The target is a thioesterase from Gammaproteobacteria. The site is a surface of beta strands bordered by loops.

Target sequence: MKNKPTFDLPPHAQAIGIELVNFGDRRCVLKVPYAEDLVGDPDTGVLHGGVITATLDNASGWAVRGHEDWFEGLSMATLDIRIDYMRPAEPLKDLIVQSECYKMTKTIAFVRGMAHQEDLEDPVATSVAAFMLGTPNTSGRNL

The starting design is a helical minibinder of 91 residues: GSPYTFDEAVEIFLDAAKNYTKAEWMKLVREFAAPYGDNPGFIKYGENMFDDALDIKAEAGNDPEEREYALRILAKLLSRVYLDMVAAAEQ

A model of the two together, with the target as the first chain:
């Protein structure tokens, strides 16, 4: 049985209040409870775009760590993430972000993601990400 | 340093990922490594990248735009790793 990594988030994601719903089986689902300090435009109540970006990025990385081929010690870094913002998030509603690692090889993982507010047919944003895996370094040569 | 910029190396690796046999690819990867001590980590990573490129070409056969995007991502990755090797060799 492969060891499942312990879920963790960097300080900026913790400050946003991102909550884990679940990760595993090549997927990650995160929730951002609505809070007034996450609003980017006080006149409209629209959520700060950086919240959506940070949550999609973190969900994408944890979808990779939830893939059955992931293992402890495998290096991973974001190579590319493209986010299409479809509409502003409605105020007073939680944001749900779900991501799936749909392909993982020795050197790269591809992830698709969606941010929504409990309506999968009306996403707030969608994403595609690529992660570099197992990169060599000066001290990590495979000899 | 490197005789190639990041973008120049991307175009070299992308063209090779599209058009080379594995033998031609491995020759290219070894040639890129040779001035920097035949870095075995880079050479192994390059080999794995070509195997991944073959998989991408097979899976994306009905969508040329998706294939182009994925191969360009691999080329960018290898170019980044190449320049990291060059930088490490200068220290």
């Amino acid at each position: 049985m492969k060891n499942k990594p312990t879920f963790d988030l960097p300080p900026h994601a913790q400050a946003i209040g991102i909550e884990l719903v679940n990760f595993g089986d090549r997927r990650c689902v995160l929730k951002v409870p609505y809070a007034e300090d996450l609003v980017g435009d006080p006149d409209t109540g629209v959520l700060h775009g950086g919240v959506i970006t940070a949550t999609l990025d973190n969900a994408s990385g944890w979808a990779v760590r939830g893939h059955e081929d992931w293992f402890e010690g495998l290096s991973m870094a974001t190579l590319d993430i493209r986010i299409d913002y479809m509409r502003p998030a409605e105020p007073l509603k939680d944001l749900i972000v779900q991501s799936e690692c749909y392909k993982m090889t020795k050197t790269i993982a591809f992830v698709r993601g969606m941010a929504h507010q409990e309506d999968l047919e009306d996403p707030v944003a969608t994403s595609v990400a690529a992660f570099m895996l197992g990169t060599p370094n000066t001290s990590g040569r495979n000899l | 340093g490197s005789p190639y910029t990041f973008d120049e190396a991307v175009e070299i690796f992308l063209d090779a990922a599209k058009n080379y046999t594995k033998a031609e690819w491995m020759k290219l990867v070894r040639e890129f490594a040779a001035p920097y001590g035949d870095n075995p980590g880079f050479i192994k990573y390059g080999e794995n990248m070509f195997d991944d490129a073959l998989d991408i070409k097979a899976e994306a056969g009905n969508d040329p735009e998706e294939r182009e995007y994925a191969l360009r991502i691999l080329a960018k990755l290898l170019s980044r790793v190449y320049l990291d090797m060059v930088a490490a060799a200068e220290q």

Nothing here is measured in a lab: the structures are computed, and each outcome comes from how a prediction rates the interface. Each round is compared with the baseline, the best design so far, and only improvements are carried forward. Mutated residues belong to the binder, and the partners they touch belong to the target.

What happens on changing Val81 to Tyr? This residue sits in helix 4, but the starting design cannot be placed reliably on the target, so its contacts are unknown. The variant is predicted to bind worse. Its placement is also uncertain, leaving the result unexplained.

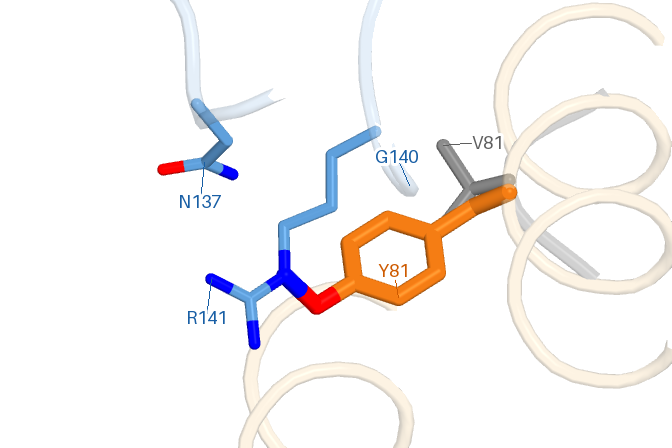
Val81 to Tyr near target Asn137 and Arg141, with the old binder overlaid on the new pose (old side chain gray, new orange, target residues blue). Throughout, dashed lines are the polar contacts of just the one model drawn; only those that persist from model to model count as bonds in the text.

How does Tyr45 to Leu fare? This helix 3 tyrosine likewise has no partners that can be assigned. Leucine is predicted to be tolerated, with no real change, and the binder's position remains unsettled.

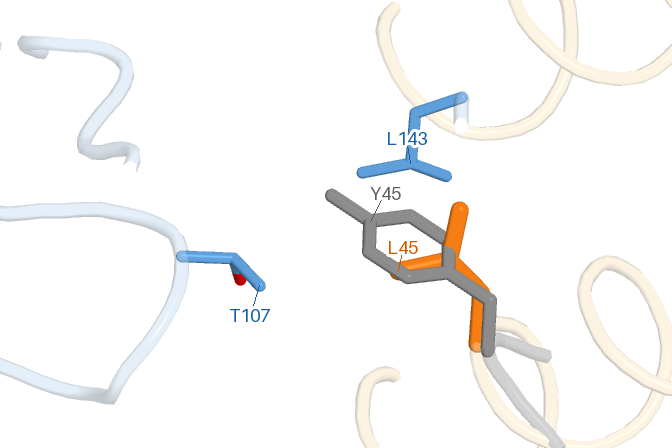
Tyr45 to Leu near target Thr107 and Leu143, with the old binder overlaid on the new pose.

What about Tyr45 to Phe? Removing only the hydroxyl is expected to neither help nor hurt. With neither design reliably docked, this says little about what the position needs.

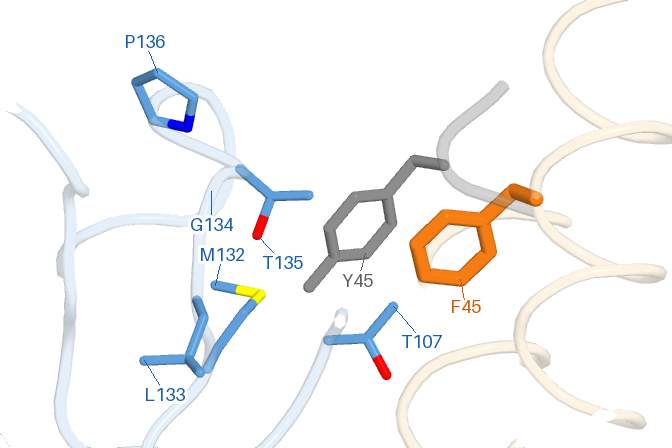
Tyr45 to Phe beside target Thr107 and Met132 through Pro136.

What does Met85 to Ala do? The methionine lies in helix 4, its contacts unknown. The variant is expected to be a far stronger binder and becomes the baseline. It has a credible pose in which alanine only grazes Thr138, suggesting that the longer side chain gets in the way of docking.

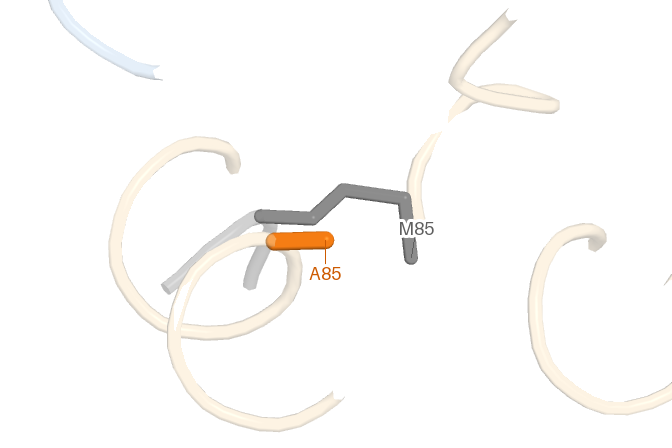
Met85 to Ala, with no target residue close enough to draw.

How do Met49 to Thr, Glu59 to Asp and Leu77 to Gln work together? In helix 3, Met49 rests on Thr107 and Glu59 forms a salt bridge with Lys103; in helix 4, Leu77 lies against Thr107, Ile108 and Met132. The combination is predicted to be very damaging. Thr49 scarcely reaches Thr107, Asp59 keeps the bridge, and Gln77 hydrogen-bonds to Thr107 but leaves Ile108. Burying polar groups may be costly, though no single mutation can be blamed.

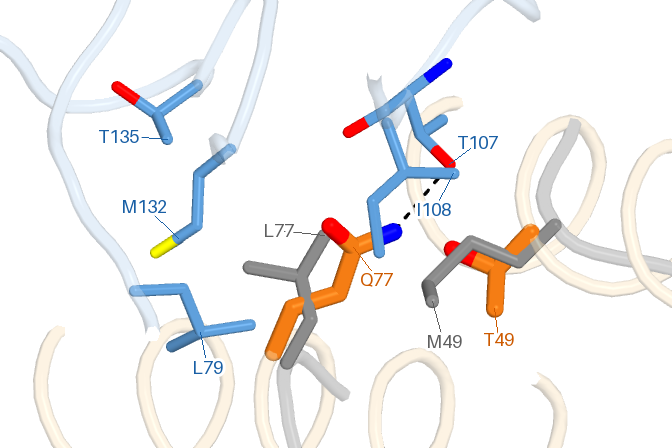
Leu77 to Gln and Met49 to Thr near target Thr107, Ile108 and Met132.

What follows from Asp52 to Asn? This helix 3 aspartate hydrogen-bonds to Thr105, Thr107 and the backbone of Lys106 and Thr107. The variant is predicted to bind far worse and no longer docks reliably. Asparagine removes the charge and swaps an acceptor for a donor, probably a poor match for a loop already rich in donors.

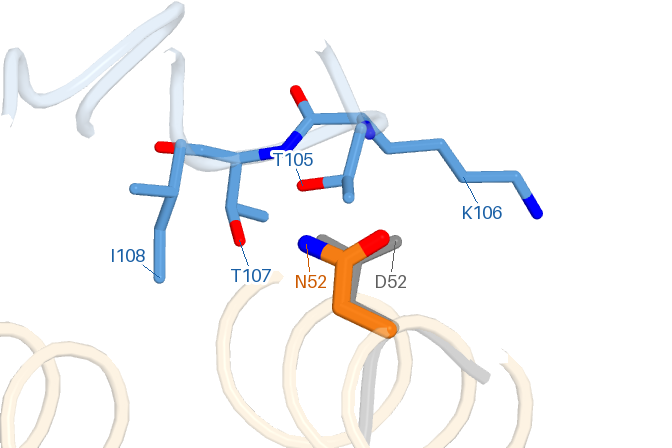
Asp52 to Asn, overlaid on the earlier pose, beside target Thr105 through Ile108.

How does Ala70 to Met compare? The alanine, in helix 4, touches Phe110. This mutation is expected to help and joins the baseline. Methionine reaches Tyr102 and Lys103 as well, likely filling spare room, and binder Asp55 gains a salt bridge to Lys103.

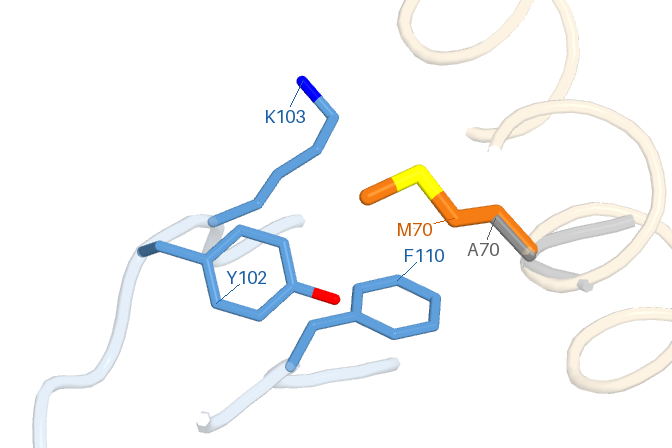
Ala70 to Met with target Tyr102, Lys103 and Phe110.

What comes of Asp52 to Glu, Glu66 to Trp and Arg80 to Leu? Asp52 holds the Thr105 loop, while in helix 4 Glu66 hydrogen-bonds to Tyr102 and Arg80 leans on Met132. The result is expected to be a much weaker binder. Glu52 loses Lys106, Trp66 trades Tyr102 for Val128, and Leu80 makes only glancing contacts. Binder Tyr45 also loses its hold on Leu133 through Thr135. Any of these losses could contribute.

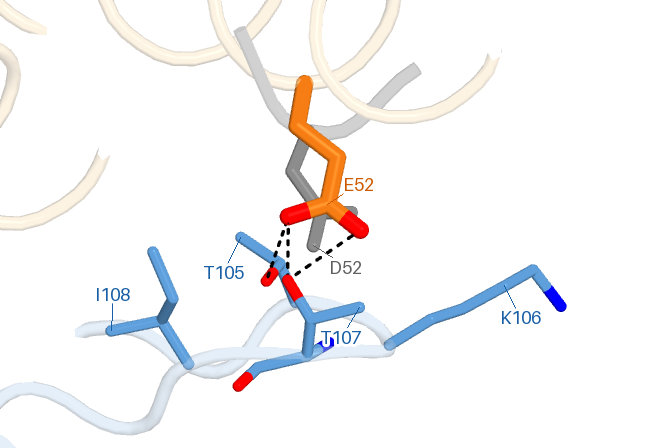
Asp52 to Glu beside target Thr105 through Ile108.

What about Met49 to Val? Met49 rests on Thr107. The swap is predicted to be tolerated without gain, so the baseline stands. Valine touches the same threonine, suggesting that a smaller nonpolar side chain suffices.

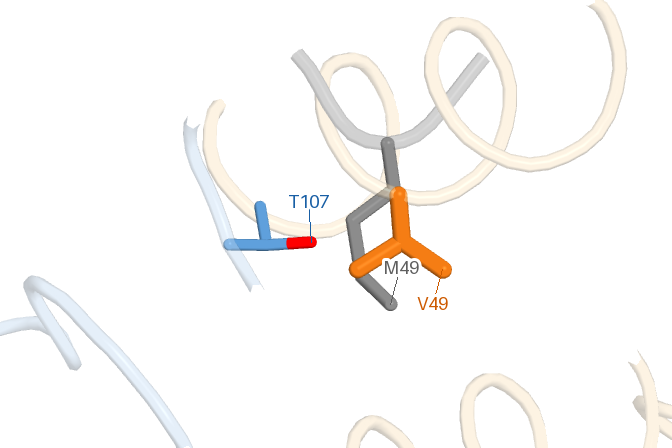
Met49 to Val next to target Thr107.

How does a round of Asn48 to Val, Asp52 to Thr and Asp84 to Tyr turn out? Asn48, in helix 3, contacts Lys106, Asp52 bonds to the same loop, and Asp84, in helix 4, brushes Thr138. Together the mutations are expected to hurt badly. Val48 leaves Lys106, Tyr84 finds no lasting partner, and Thr52 bonds to Thr107 but not the loop's backbone. That fits a need for aspartate at 52 without isolating it.

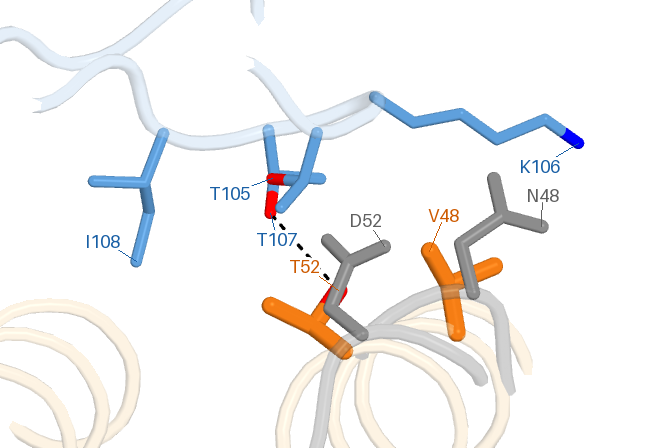
Asp52 to Thr and Asn48 to Val beside target Thr105 through Ile108.

What happens with Tyr69 to Asp, Met70 to Ile and Arg80 to Glu? Along helix 4, Tyr69 covers Phe110, Met70 spans Tyr102, Lys103 and Phe110, and Arg80 meets Met132. This design is predicted to bind far worse. The binder shifts, Asp69 has no stable contact, and Ile70 keeps only Phe110. Lost packing on the aromatic rings plausibly outweighs a new salt bridge from Glu80 to Arg141.

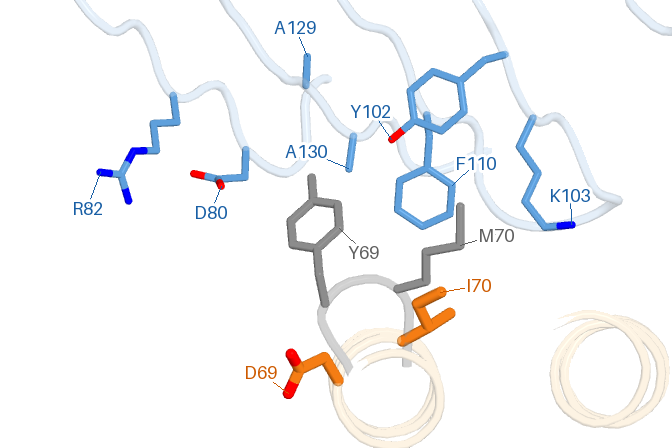
Tyr69 to Asp and Met70 to Ile near target Tyr102, Lys103 and Phe110.

How do Phe42 to Trp, Asp55 to Gln and Ile73 to Tyr fare? In helix 3, Phe42 grazes Pro136 and Asp55 pairs with Lys103; in helix 4, Ile73 nestles among target Asp80, Ile108, Phe110 and Ala130. The set is predicted to be damaging. Trp42 settles against Pro136 and Thr138, and Tyr73 hydrogen-bonds to target Asp80 and Arg82. However, Gln55 loses the salt bridge and Tyr73 leaves Ile108, which may cost more than those gains return.

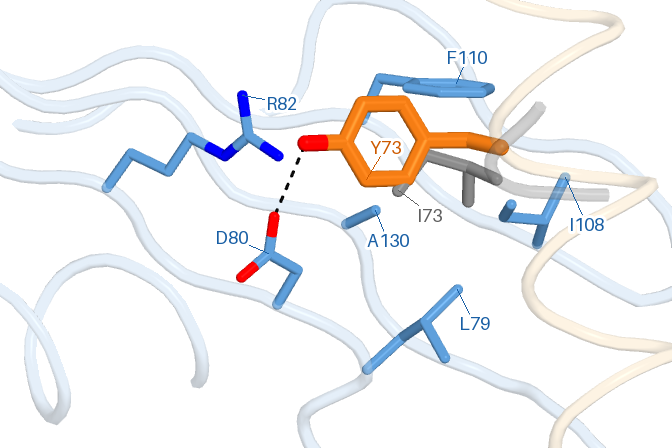
Ile73 to Tyr among target Asp80, Arg82, Ile108 and Phe110.

What do Asp55 to Met, Glu66 to Phe and Asp84 to His do? These acids respectively pair with Lys103, hydrogen-bond to Tyr102 and brush Thr138. The variant is expected to be a far weaker binder. Met55 hardly reaches Lys103, Phe66 lies against Tyr102, and His84 meets Leu143. The new packing apparently fails to replace the polar bonds.

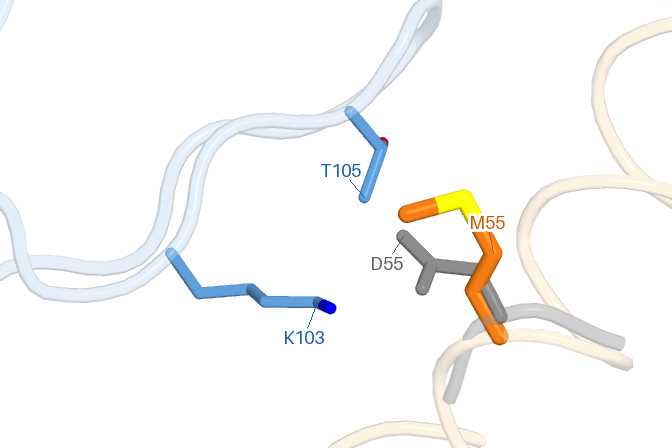
Asp55 to Met near target Lys103 and Thr105.

What is the effect of Tyr45 to Arg? In this baseline, the tyrosine lies against Thr107, Gly134, Thr135 and Pro136 and hydrogen-bonds to the Leu133 backbone. The mutation is expected to hurt greatly. Arginine merely skims Leu143, suggesting that a flexible, charged chain cannot replace the ring between these loops.

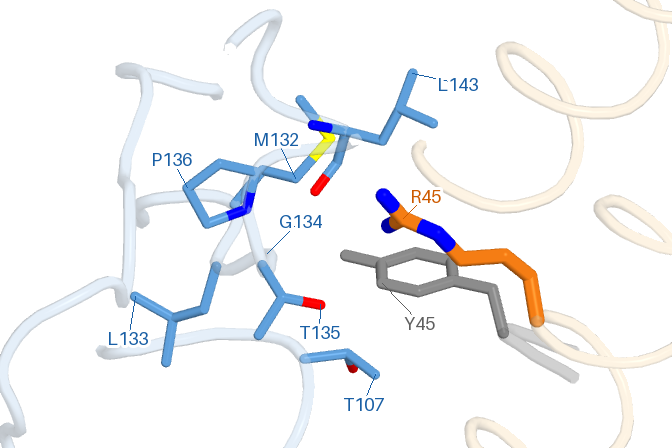
Tyr45 to Arg with target Thr107, Met132 through Pro136, and Leu143.

How does Asp55 to Glu compare? Asp55 forms a salt bridge with Lys103. The variant is predicted to bind about as well, leaving the baseline unchanged. Glutamate keeps the bridge, so charge seems to matter more than length here.

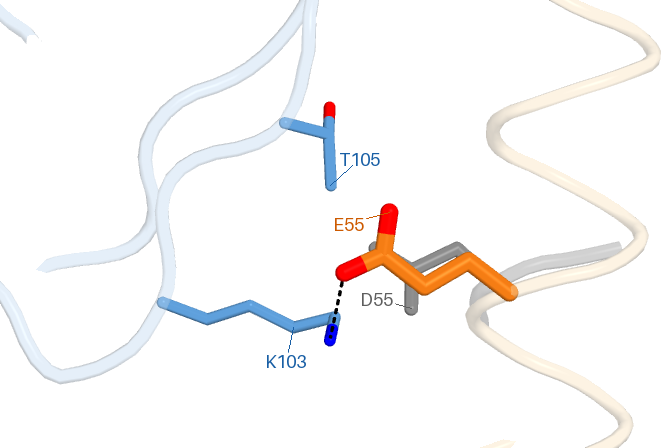
Asp55 to Glu near target Lys103 and Thr105.

And Tyr45 to Gln? Tyr45 sits between Thr107 and the stretch from Leu133 to Pro136. Glutamine is predicted to be severely damaging. It retains only a faint contact with Thr107. Since it is neutral, the missing ring and backbone bond are a likelier common cause than arginine's charge.

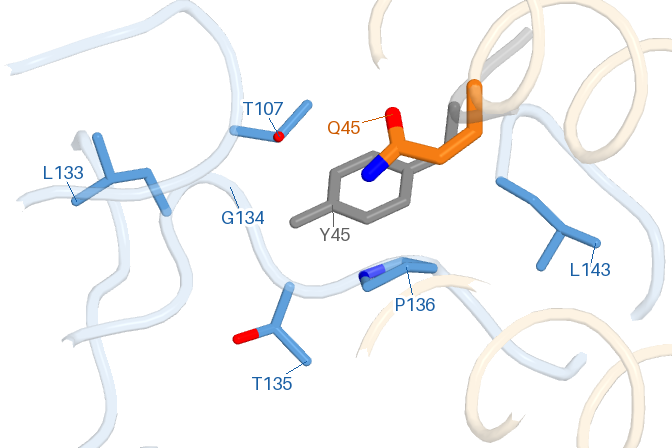
Tyr45 to Gln with target Thr107 and Leu133 through Pro136.

What comes of Met49 to Val, Asp55 to Glu and Ala60 to Tyr? Along helix 3, Met49 touches Thr107, Asp55 pairs with Lys103, and Ala60 has no regular partner. The trio is predicted to be advantageous and becomes the baseline. Val49 keeps Thr107, Glu55 both bridges to and lies along Lys103, and Tyr60 lightly touches Tyr102 and Lys103. The first two mutations are neutral alone, so the gain may come from the tyrosine or from the combination.

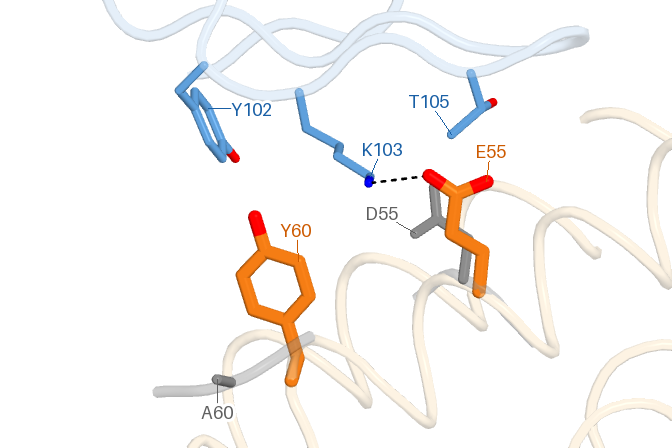
Asp55 to Glu and Ala60 to Tyr near target Tyr102, Lys103 and Thr105.

How does a round of Tyr69 to Arg, Met70 to Gln and Asp84 to Ala go? Tyr69 covers Phe110 and Val128, Met70 spans Tyr102, Lys103 and Phe110, and Asp84 grazes Thr138. The design is predicted to bind much worse. Arg69 hydrogen-bonds to Tyr102, Gln70 keeps only Phe110, and Ala84 meets Leu143. Reduced nonpolar cover of the strands is again a plausible cause.

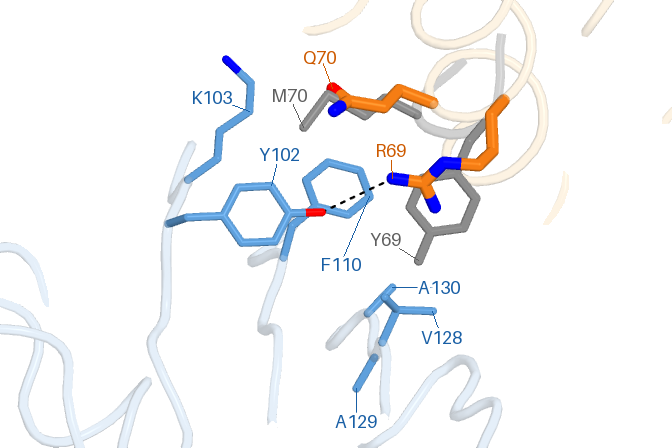
Tyr69 to Arg and Met70 to Gln near target Tyr102, Phe110 and Val128.

What does Leu77 to Gly do? The leucine rests on Thr107 and Met132. Its removal is predicted to be tolerated, with no clear change, so the baseline keeps leucine. Glycine scarcely reaches target Leu79 and Met132, but contacts gained elsewhere, including a salt bridge from binder Asp51 to Lys106, may compensate.

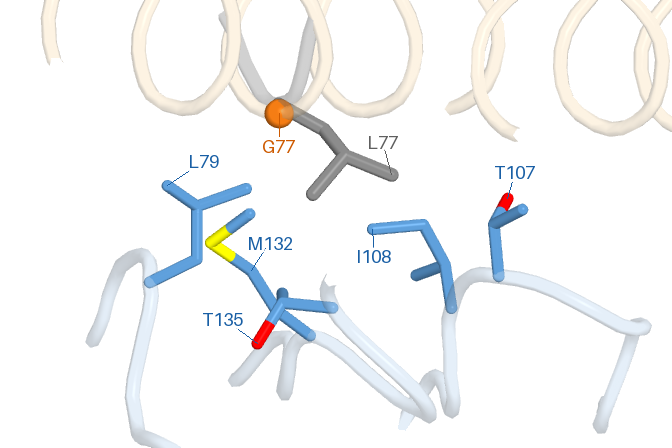
Leu77 to Gly near target Leu79, Thr107 and Met132.

The best design carries Met49 to Val, Asp55 to Glu, Ala60 to Tyr, Ala70 to Met and Met85 to Ala, and is predicted to bind far better than the start.

Its sequence: GSPYTFDEAVEIFLDAAKNYTKAEWMKLVREFAAPYGDNPGFIKYGENVFDDALEIKAEYGNDPEEREYMLRILAKLLSRVYLDAVAAAEQ

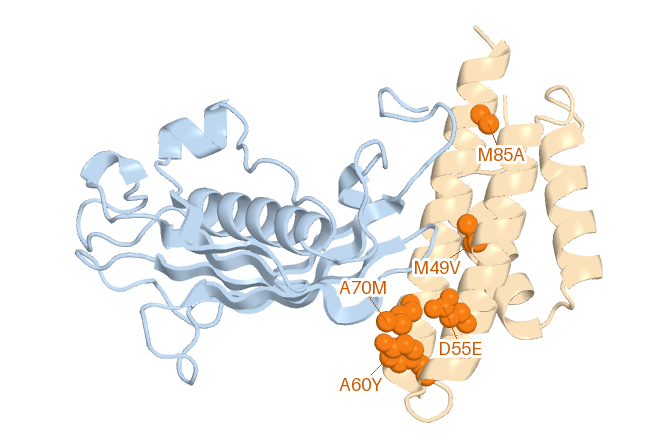
The final complex, with the target pale blue, the binder pale orange and side chains that differ from the start as orange spheres.

Against this target, the predictions favor two anchors on binder helix 3: an aspartate at 52, accepting hydrogen bonds from the Thr105 to Thr107 loop, and a tyrosine at 45, lying along Leu133 to Pro136. Acids at binder positions 55 and 59 pair with Lys103, and either valine or methionine serves at 49.

On helix 4, they favor nonpolar cover of the strands around target Phe110. The evidence is clearest for binder Met70, since Tyr69 and Ile73 change only alongside other mutations, as does Glu66, which bonds to Tyr102. Position 85 does better small, while the side chain at 77 appears dispensable. The changes to avoid are altering Asp52 even conservatively, giving Tyr45 a flexible polar replacement and, less certainly, removing the acid at 55 or making 69 and 70 polar.